Scientist: The target is a bacterial thioesterase domain-containing protein, with the sequence MTRHDATRINAPRPPPRRIWKQPSDLHTIAILAQGTLGEHLGIRFTEIGPDFLRASMPVDVRTRQPFGRLHGGASCALTEEIASMASWLCLSDPDQEAAVGIQISANHLRGKESGEVTATARPLHLGRSTHVWDVQIEDENQRPLCVARLTLAIIRQASVADTLSDIRPPP

The starting nanobody, numbered sequentially along its chain, is QVQLVESGGGLVQPGGRLRLSCAASGFKNSINAMQWYRQSPGTERELVAAITIKDGKTDYGDSVKGRFTISRDNAKTTVYLEMNSLKPEDTATYYCSALQKPKYYWGRGTQVTVSS

Computed backbone of the complex, before any changes:
Amino acid sequence: MTRHDATRINAPRPPPRRIWKQPSDLHTIAILAQGTLGEHLGIRFTEIGPDFLRASMPVDVRTRQPFGRLHGGASCALTEEIASMASWLCLSDPDQEAAVGIQISANHLRGKESGEVTATARPLHLGRSTHVWDVQIEDENQRPLCVARLTLAIIRQASVADTLSDIRPPP
Amino acid sequence: QVQLVESGGGLVQPGGRLRLSCAASGFKNSINAMQWYRQSPGTERELVAAITIKDGKTDYGDSVKGRFTISRDNAKTTVYLEMNSLKPEDTATYYCSALQKPKYYWGRGTQVTVSS
């Protein structure tokens, strides 16, 4: 019978590997988010770690439900936004691949009437055909407001941009 | 055929200055932003400066704020990086990039060496 491994409980963990394959800076992903639902709701990306992405969203007239609390649908939109951006950053060939959300689940645990919420997306699975993200939405005191999961399908598509780039109008 | 061509790299003493240029050609639609990134061996590529082409808004990496300036020409096809007060830590290959949402395009890079 093998010895109990109690002496190995606190072995050092290796540092997290960087999961991003696309340039990962806050300026660029803010530009990618321009003219979208996320911009309209006031979603801002705030931090990129080696294996997580973080964003904030205000709790105000843009995101409240009729009784003055954060709308559960707004939390779902935040989940979709952060996980979709994180999946895009993980694509090796975004010209020929797209990450398309196919399932979202969310448990709304606590209401909030004002201030900001913070979402953190961490990978559960980064496969060739499927990405799954865990998304935790918290208040300013790091209390859970929503725990969510987004599944994305990774689909291959022909590059329309390269075709149009080869067509040059005369001067 | 989209091209980004960097120029202006070289060897310079600490405290010196350089001006990098990046000429964009072959883009059929508007470019959303252009950027300068840099990379030293054994490190990750880091943002140096960015400019949104439509409105001219700029952003800078923390280590270069106040020393580097990104700008563009009137035709919005060339961006520049004015590098002042250069330090040995600025030694890297400097890459121009263009974002035409959602795709990045990259130049081949130009070497900047600040030797003491």

Colleague: All structures and outcomes here are computed predictions, and no binding has been measured.

Scientist: The binder's Gly26, in CDR1, has no steady target contact. Tell me if G26A compromises predicted binding.

Colleague: No, predicted binding is intact. Alanine makes no steady contact either, and the starting design stays.

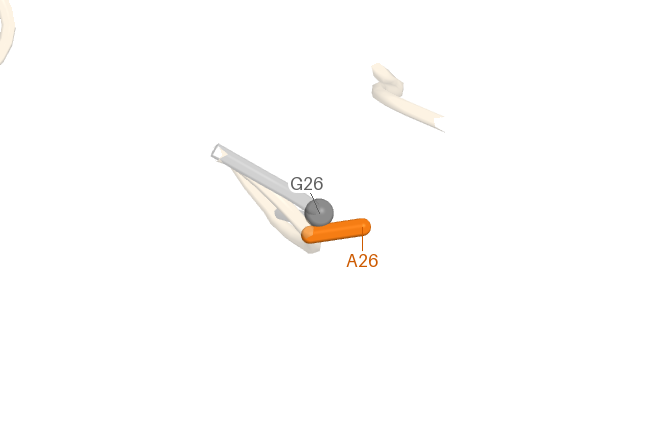
G26A, with no target residue near enough to draw; close-ups show old side chains gray, new ones orange and target residues blue. These views use one predicted model apiece and draw its polar contacts as dashes; a bond that most other predictions lack is treated as absent in the text.

Scientist: Pro102 in CDR3 grazes the target's Leu32 and Trp88. Claim: the P102Y variant and the starting design bind about equally. True or false?

Colleague: False; the variant is predicted to bind worse, with no reliable pose. Tyrosine may be too bulky, or the loop may need proline's rigidity.

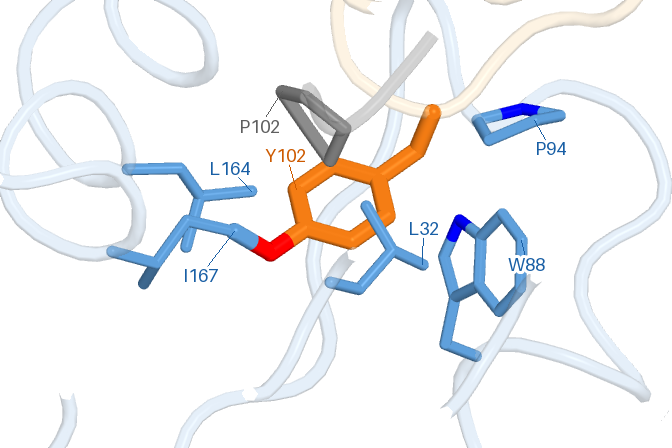
P102Y near target Leu32, Trp88 and Pro94.

Scientist: Tyr105 in CDR3 brushes the target's Ser165. Could Y105F weaken the interaction?

Colleague: Unlikely; it is predicted to stay similar. Phenylalanine has no steady contact, and the hydroxyl seems dispensable. The starting design stays.

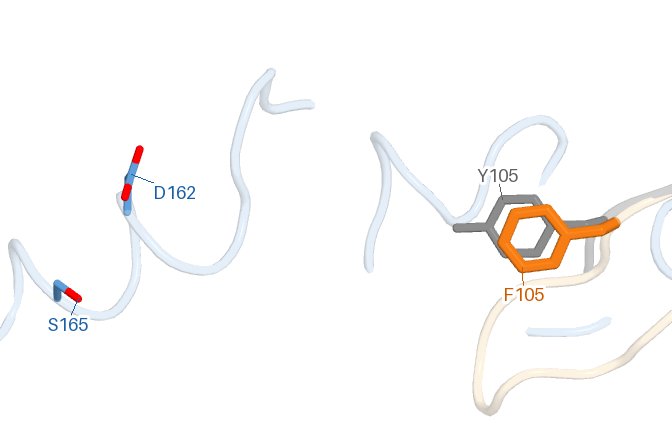
Y105F near target Asp162 and Ser165.

Scientist: Take K28Y, T52G and Y104S together. Lys28 in CDR1 has no steady contact, and Thr52 in CDR2 skims the target's His27 and Ile31. Tyr104 in CDR3 lies against target Pro23, Thr28 and Trp88, hydrogen bonding to Thr28. Tell me if these compromise binding.

Colleague: Yes, predicted binding falls sharply, and no dependable pose emerges. Losing the large side chain at 104 is a plausible cause, but the mutations can't be separated.

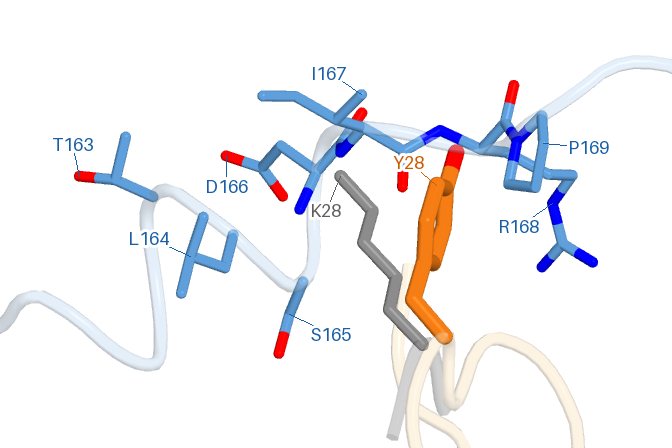
K28Y laid onto the earlier pose, near target residues Thr163 to Pro169.

Scientist: Now Y104R alone, replacing that same ring. Claim: this variant and the starting design bind about equally. True or false?

Colleague: False; it is predicted to bind far better and becomes the best design so far. Arginine retains only the hydrogen bond to target Thr28. The pose shifts and other contacts drop away, so the contacts don't explain the gain.

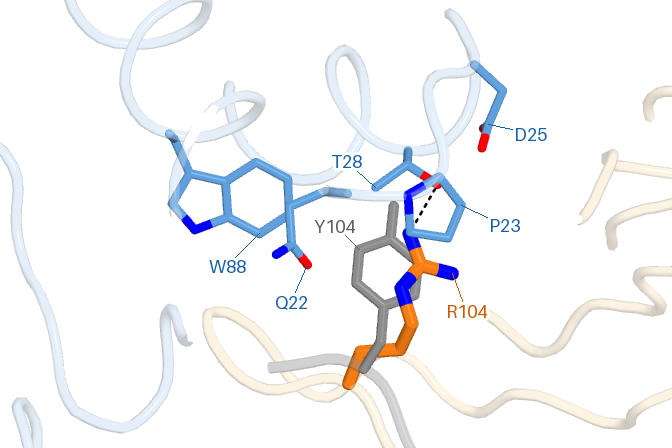
Y104R with target Gln22, Pro23, Asp25, Thr28 and Trp88.

Scientist: Leu99 in CDR3 rests on the target's Thr28 and Ile31. Could L99K weaken the interaction?

Colleague: Yes, it likely weakens it greatly, and the predicted pose is uncertain. Burying a charge against this largely nonpolar stretch of helix is probably costly.

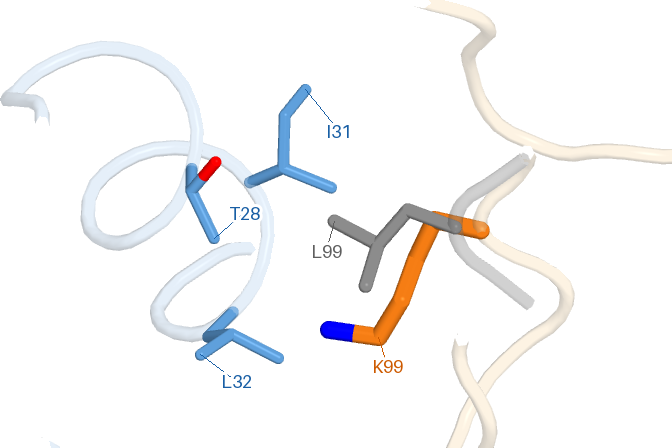
L99K laid onto the earlier pose, with target Thr28, Ile31 and Leu32.

Scientist: Next come K57S, D59Y and K103R. In CDR2, Lys57 has no steady contact and Asp59 hardly reaches the target's His27. In CDR3, Lys103 lies against target Asp95. Tell me if the trio compromises binding.

Colleague: It doesn't; it strengthens predicted binding, and all three are carried forward. Ser57 makes no steady contact, Tyr59 settles against His27, and Arg103 reaches target Asp95 and Gln157. In the shifted pose, the binder's Ala33, Gln35 and Arg45 engage target Ile31, Thr28 and Pro23, respectively. No single mutation can be credited from this.

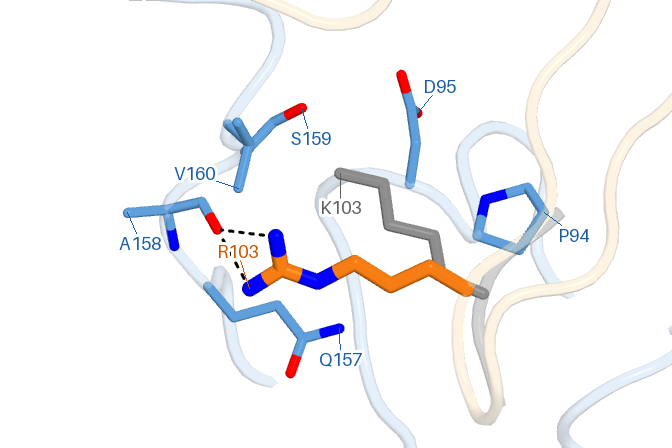
K103R with target Pro94, Asp95 and Gln157.

Scientist: Leu99 now touches target Thr28, Ile31 and Trp88. Claim: the L99G variant and the best design so far bind about equally. True or false?

Colleague: False; predicted binding is far worse, without a trustworthy pose. Glycine presumably leaves a hollow where leucine filled the interface.

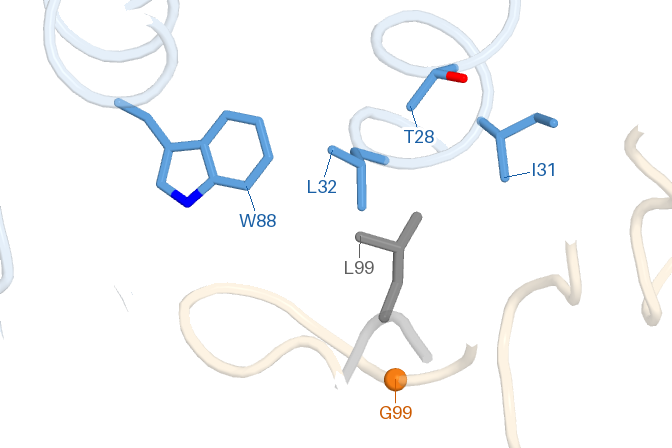
L99G with target Thr28, Ile31, Leu32 and Trp88.

Scientist: Arg104 now hydrogen bonds to the target's Gln22 and Thr28 and leans on Trp88 and Pro94. Could R104Y weaken the interaction?

Colleague: Yes, the predicted loss is large. Tyrosine touches target Thr28, Leu32 and Trp88 but makes neither hydrogen bond, and the pose moves. Arginine's long reach and several hydrogen bond donors seem to suit this site better than a ring.

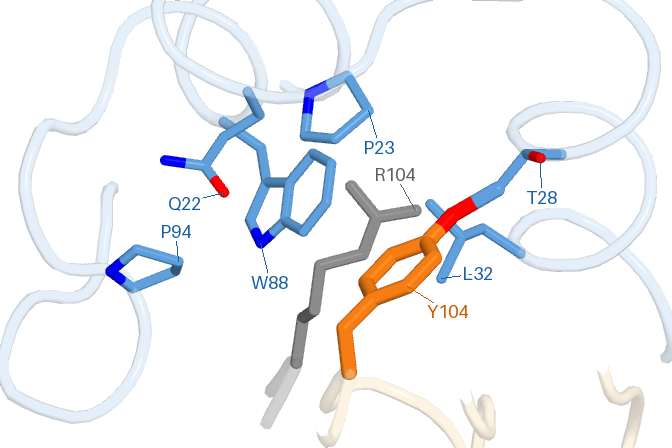
R104Y with target Gln22, Thr28, Leu32, Trp88 and Pro94.

Scientist: Tell me if L99P, replacing the leucine against target Thr28, Ile31 and Trp88, compromises binding.

Colleague: Yes, severely in the prediction, which finds no convincing pose. Proline lacks leucine's reach and may distort the backbone.

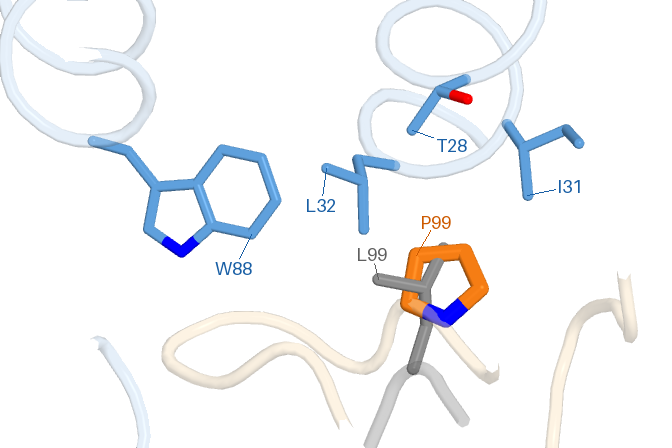
L99P with target Thr28, Ile31, Leu32 and Trp88.

Scientist: Tyr59 sits against the target's His27. Claim: the Y59L variant and the best design so far bind about equally. True or false?

Colleague: False; it is predicted to bind worse. Leucine has no steady contact, and the pose shifts. A flat aromatic ring probably meets histidine better than a branched chain does.

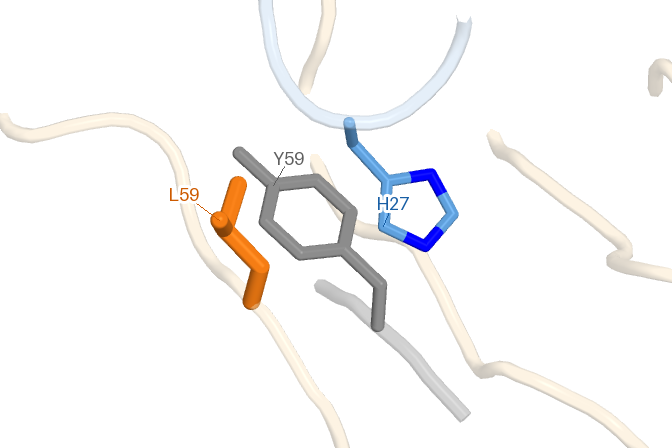
Y59L with target His27.

Scientist: Consider Y59D, P102A and R104Y. Tyr59 touches target His27, Pro102's backbone hydrogen bonds to target Trp88, and Arg104 bonds to target Gln22 and Thr28. Could these weaken the interaction?

Colleague: Yes, they are expected to weaken it greatly. Asp59 still meets His27 and Ala102 keeps the backbone bond, but Tyr104 trades arginine's hydrogen bonds for one to the backbone of target Pro23. R104Y alone was very costly, so this says little about alanine.

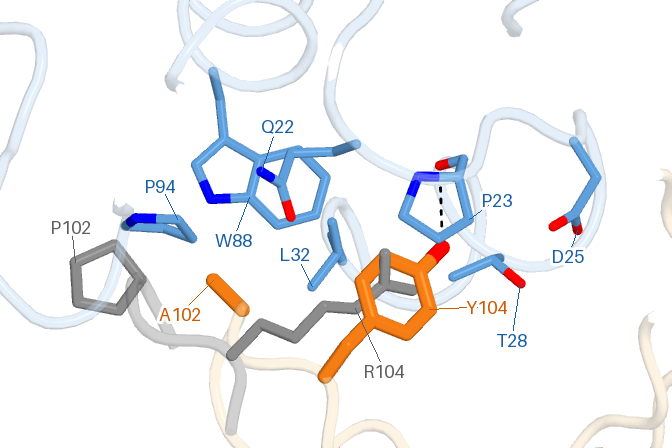
R104Y and P102A with target Gln22, Pro23, Thr28 and Trp88.

Scientist: Now L99Y, K101W and Y105I, all in CDR3. Leu99 touches target Thr28, Ile31 and Trp88. Lys101 lies along target Leu32 and hydrogen bonds to the backbone of Leu32 and Gln34, while Tyr105 meets target Asp95. Tell me if these compromise binding.

Colleague: Yes, predicted binding is far weaker. Both new rings contact Leu32 and Trp88, and Ile105 still meets Asp95. But the pose shifts, position 99 loses Ile31, and lysine's hydrogen bonds vanish. Either loss might matter.

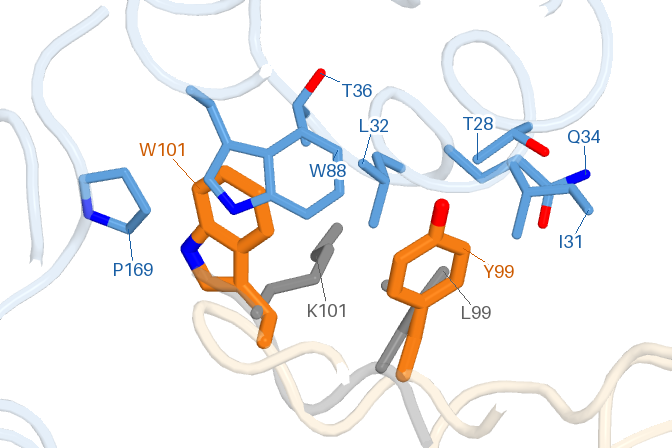
L99Y and K101W with target Thr28, Ile31, Leu32, Gln34 and Trp88.

Scientist: The binder's Lys28 just grazes the target's Val160. Claim: the K28V variant and the best design so far bind about equally. True or false?

Colleague: False; it is predicted to bind better, so K28V is carried forward. Valine has no steady target contact, which leaves the gain unexplained.

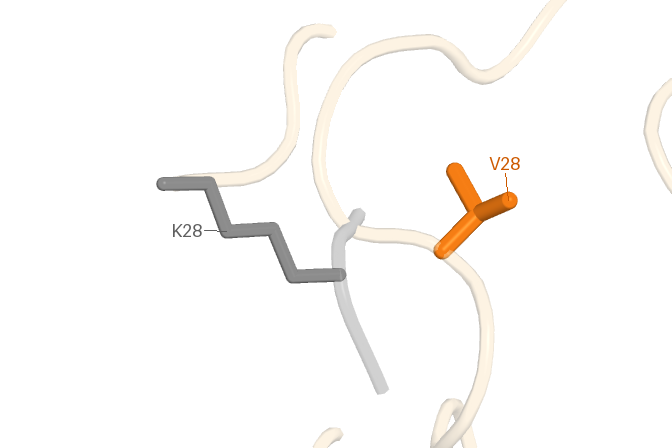
K28V, with no target residue near enough to draw.

Scientist: Ala33 in CDR1 touches target Ile31, Tyr59 touches target His27, and Leu99 spans target Thr28 and Ile31. Could A33V, Y59T and L99V together weaken the interaction?

Colleague: Yes, the modelled weakening is large. Val33 keeps Ile31 and Thr59 hydrogen bonds to His27, but Val99 contacts only target Leu32. The binder's Arg104 also loses target Gln22 and Pro94. The shorter side chain at 99 is a suspect, though it isn't isolated.

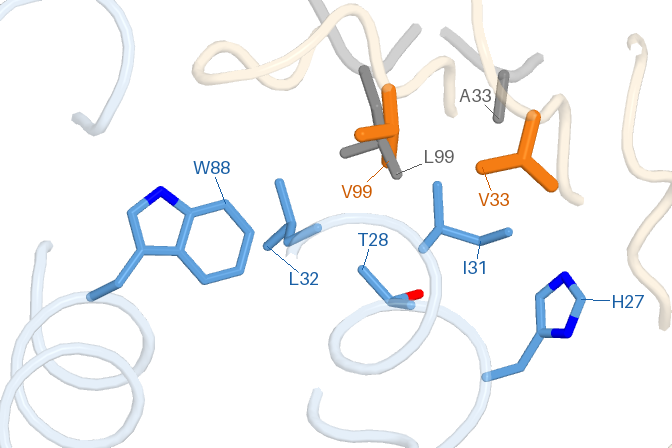
L99V and A33V with target His27, Thr28, Ile31 and Leu32.

Scientist: Tell me if Y59D alone, replacing the ring against target His27, compromises binding.

Colleague: Yes, predicted binding is weaker. Aspartate scarcely reaches His27, and the pose shifts. This suggests that tyrosine contributed to the earlier trio's gain.

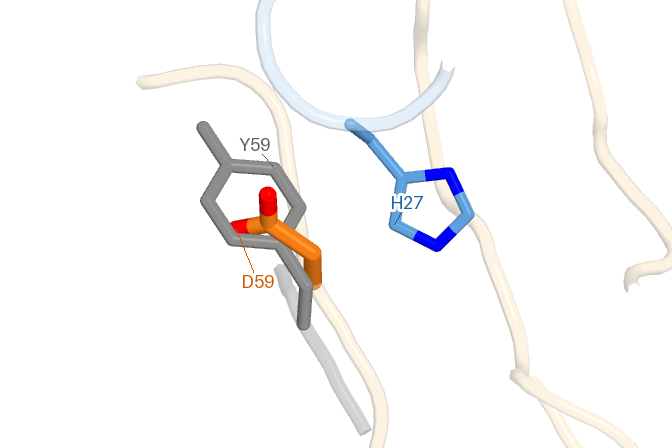
Y59D with target His27.

Scientist: With Val28 in the binder, Leu99 still rests on target Thr28 and Ile31. Claim: the L99P variant and the best design so far bind about equally. True or false?

Colleague: False; it is again predicted to bind far worse, with no reliable pose, probably for the same reasons.

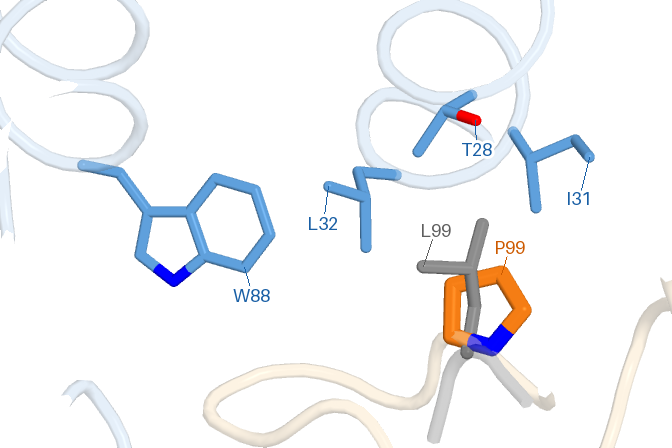
L99P with target Thr28, Ile31, Leu32 and Trp88.

Scientist: Take T52V, R104Y and Y105D. Thr52 brushes target Ile31 and Gln34, Arg104 hydrogen bonds to target Gln22, Thr28 and the Pro94 backbone, and Tyr105 meets target Asp95. Could these weaken the interaction?

Colleague: Yes, predicted binding drops steeply. Val52 settles on Ile31, but Tyr104 makes none of those hydrogen bonds and Asp105 has no steady contact. Asp95 may repel the new aspartate, though losing arginine could be enough.

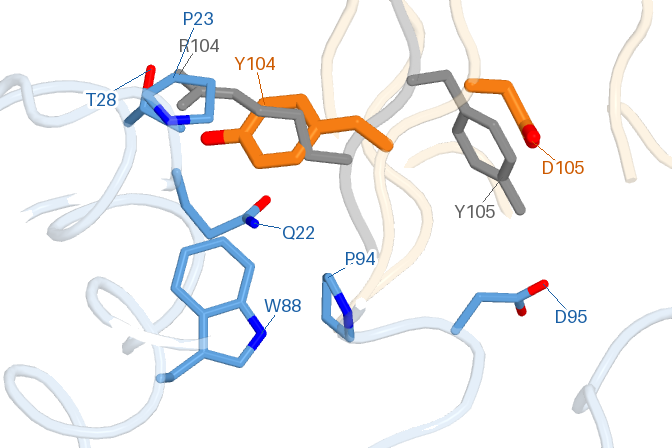
R104Y and Y105D with target Gln22, Pro23, Thr28, Trp88 and Asp95.

Scientist: Which design is best overall?

Colleague: The one carrying K28V, K57S, D59Y, K103R and Y104R. It has a confident modelled interface and is predicted to bind far better than the start. Its sequence is QVQLVESGGGLVQPGGRLRLSCAASGFVNSINAMQWYRQSPGTERELVAAITIKDGSTYYGDSVKGRFTISRDNAKTTVYLEMNSLKPEDTATYYCSALQKPRRYWGRGTQVTVSS

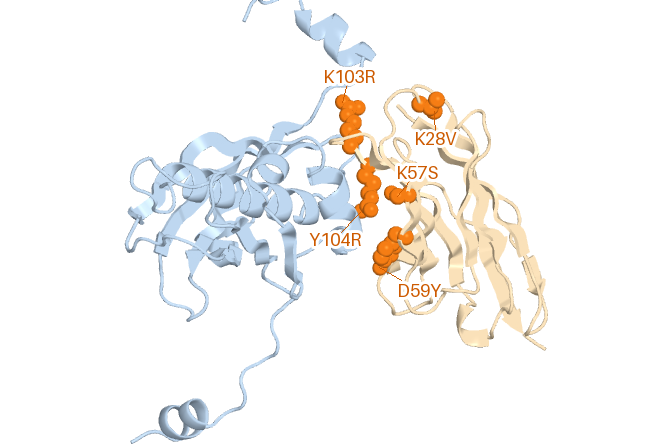
The final complex, with the target pale blue, the binder pale orange and the changed side chains as orange spheres.

Scientist: What does this target want from a binder?

Colleague: The predictions favor arginine at binder position 104, hydrogen bonding to target Gln22 and Thr28 while lying against Trp88 and Pro94. They favor leucine at 99, against target Thr28 and Ile31, and tyrosine at 59, against target His27. Valine beats lysine at binder position 28, for unclear reasons.

The binder's Lys101, Pro102, Arg103 and Tyr105 extend the interface across target Leu32, Gln34, Trp88 and Asp95. Its framework contributes too, though it was never varied: Tyr37 hydrogen bonds to target Asp25 and Thr28, Glu44 forms a salt bridge with target Arg18, and Arg45 and Trp106 cover target Pro23.

The predictions disfavor lysine, glycine or proline at 99, leucine or aspartate at 59, and tyrosine at 102 or 104.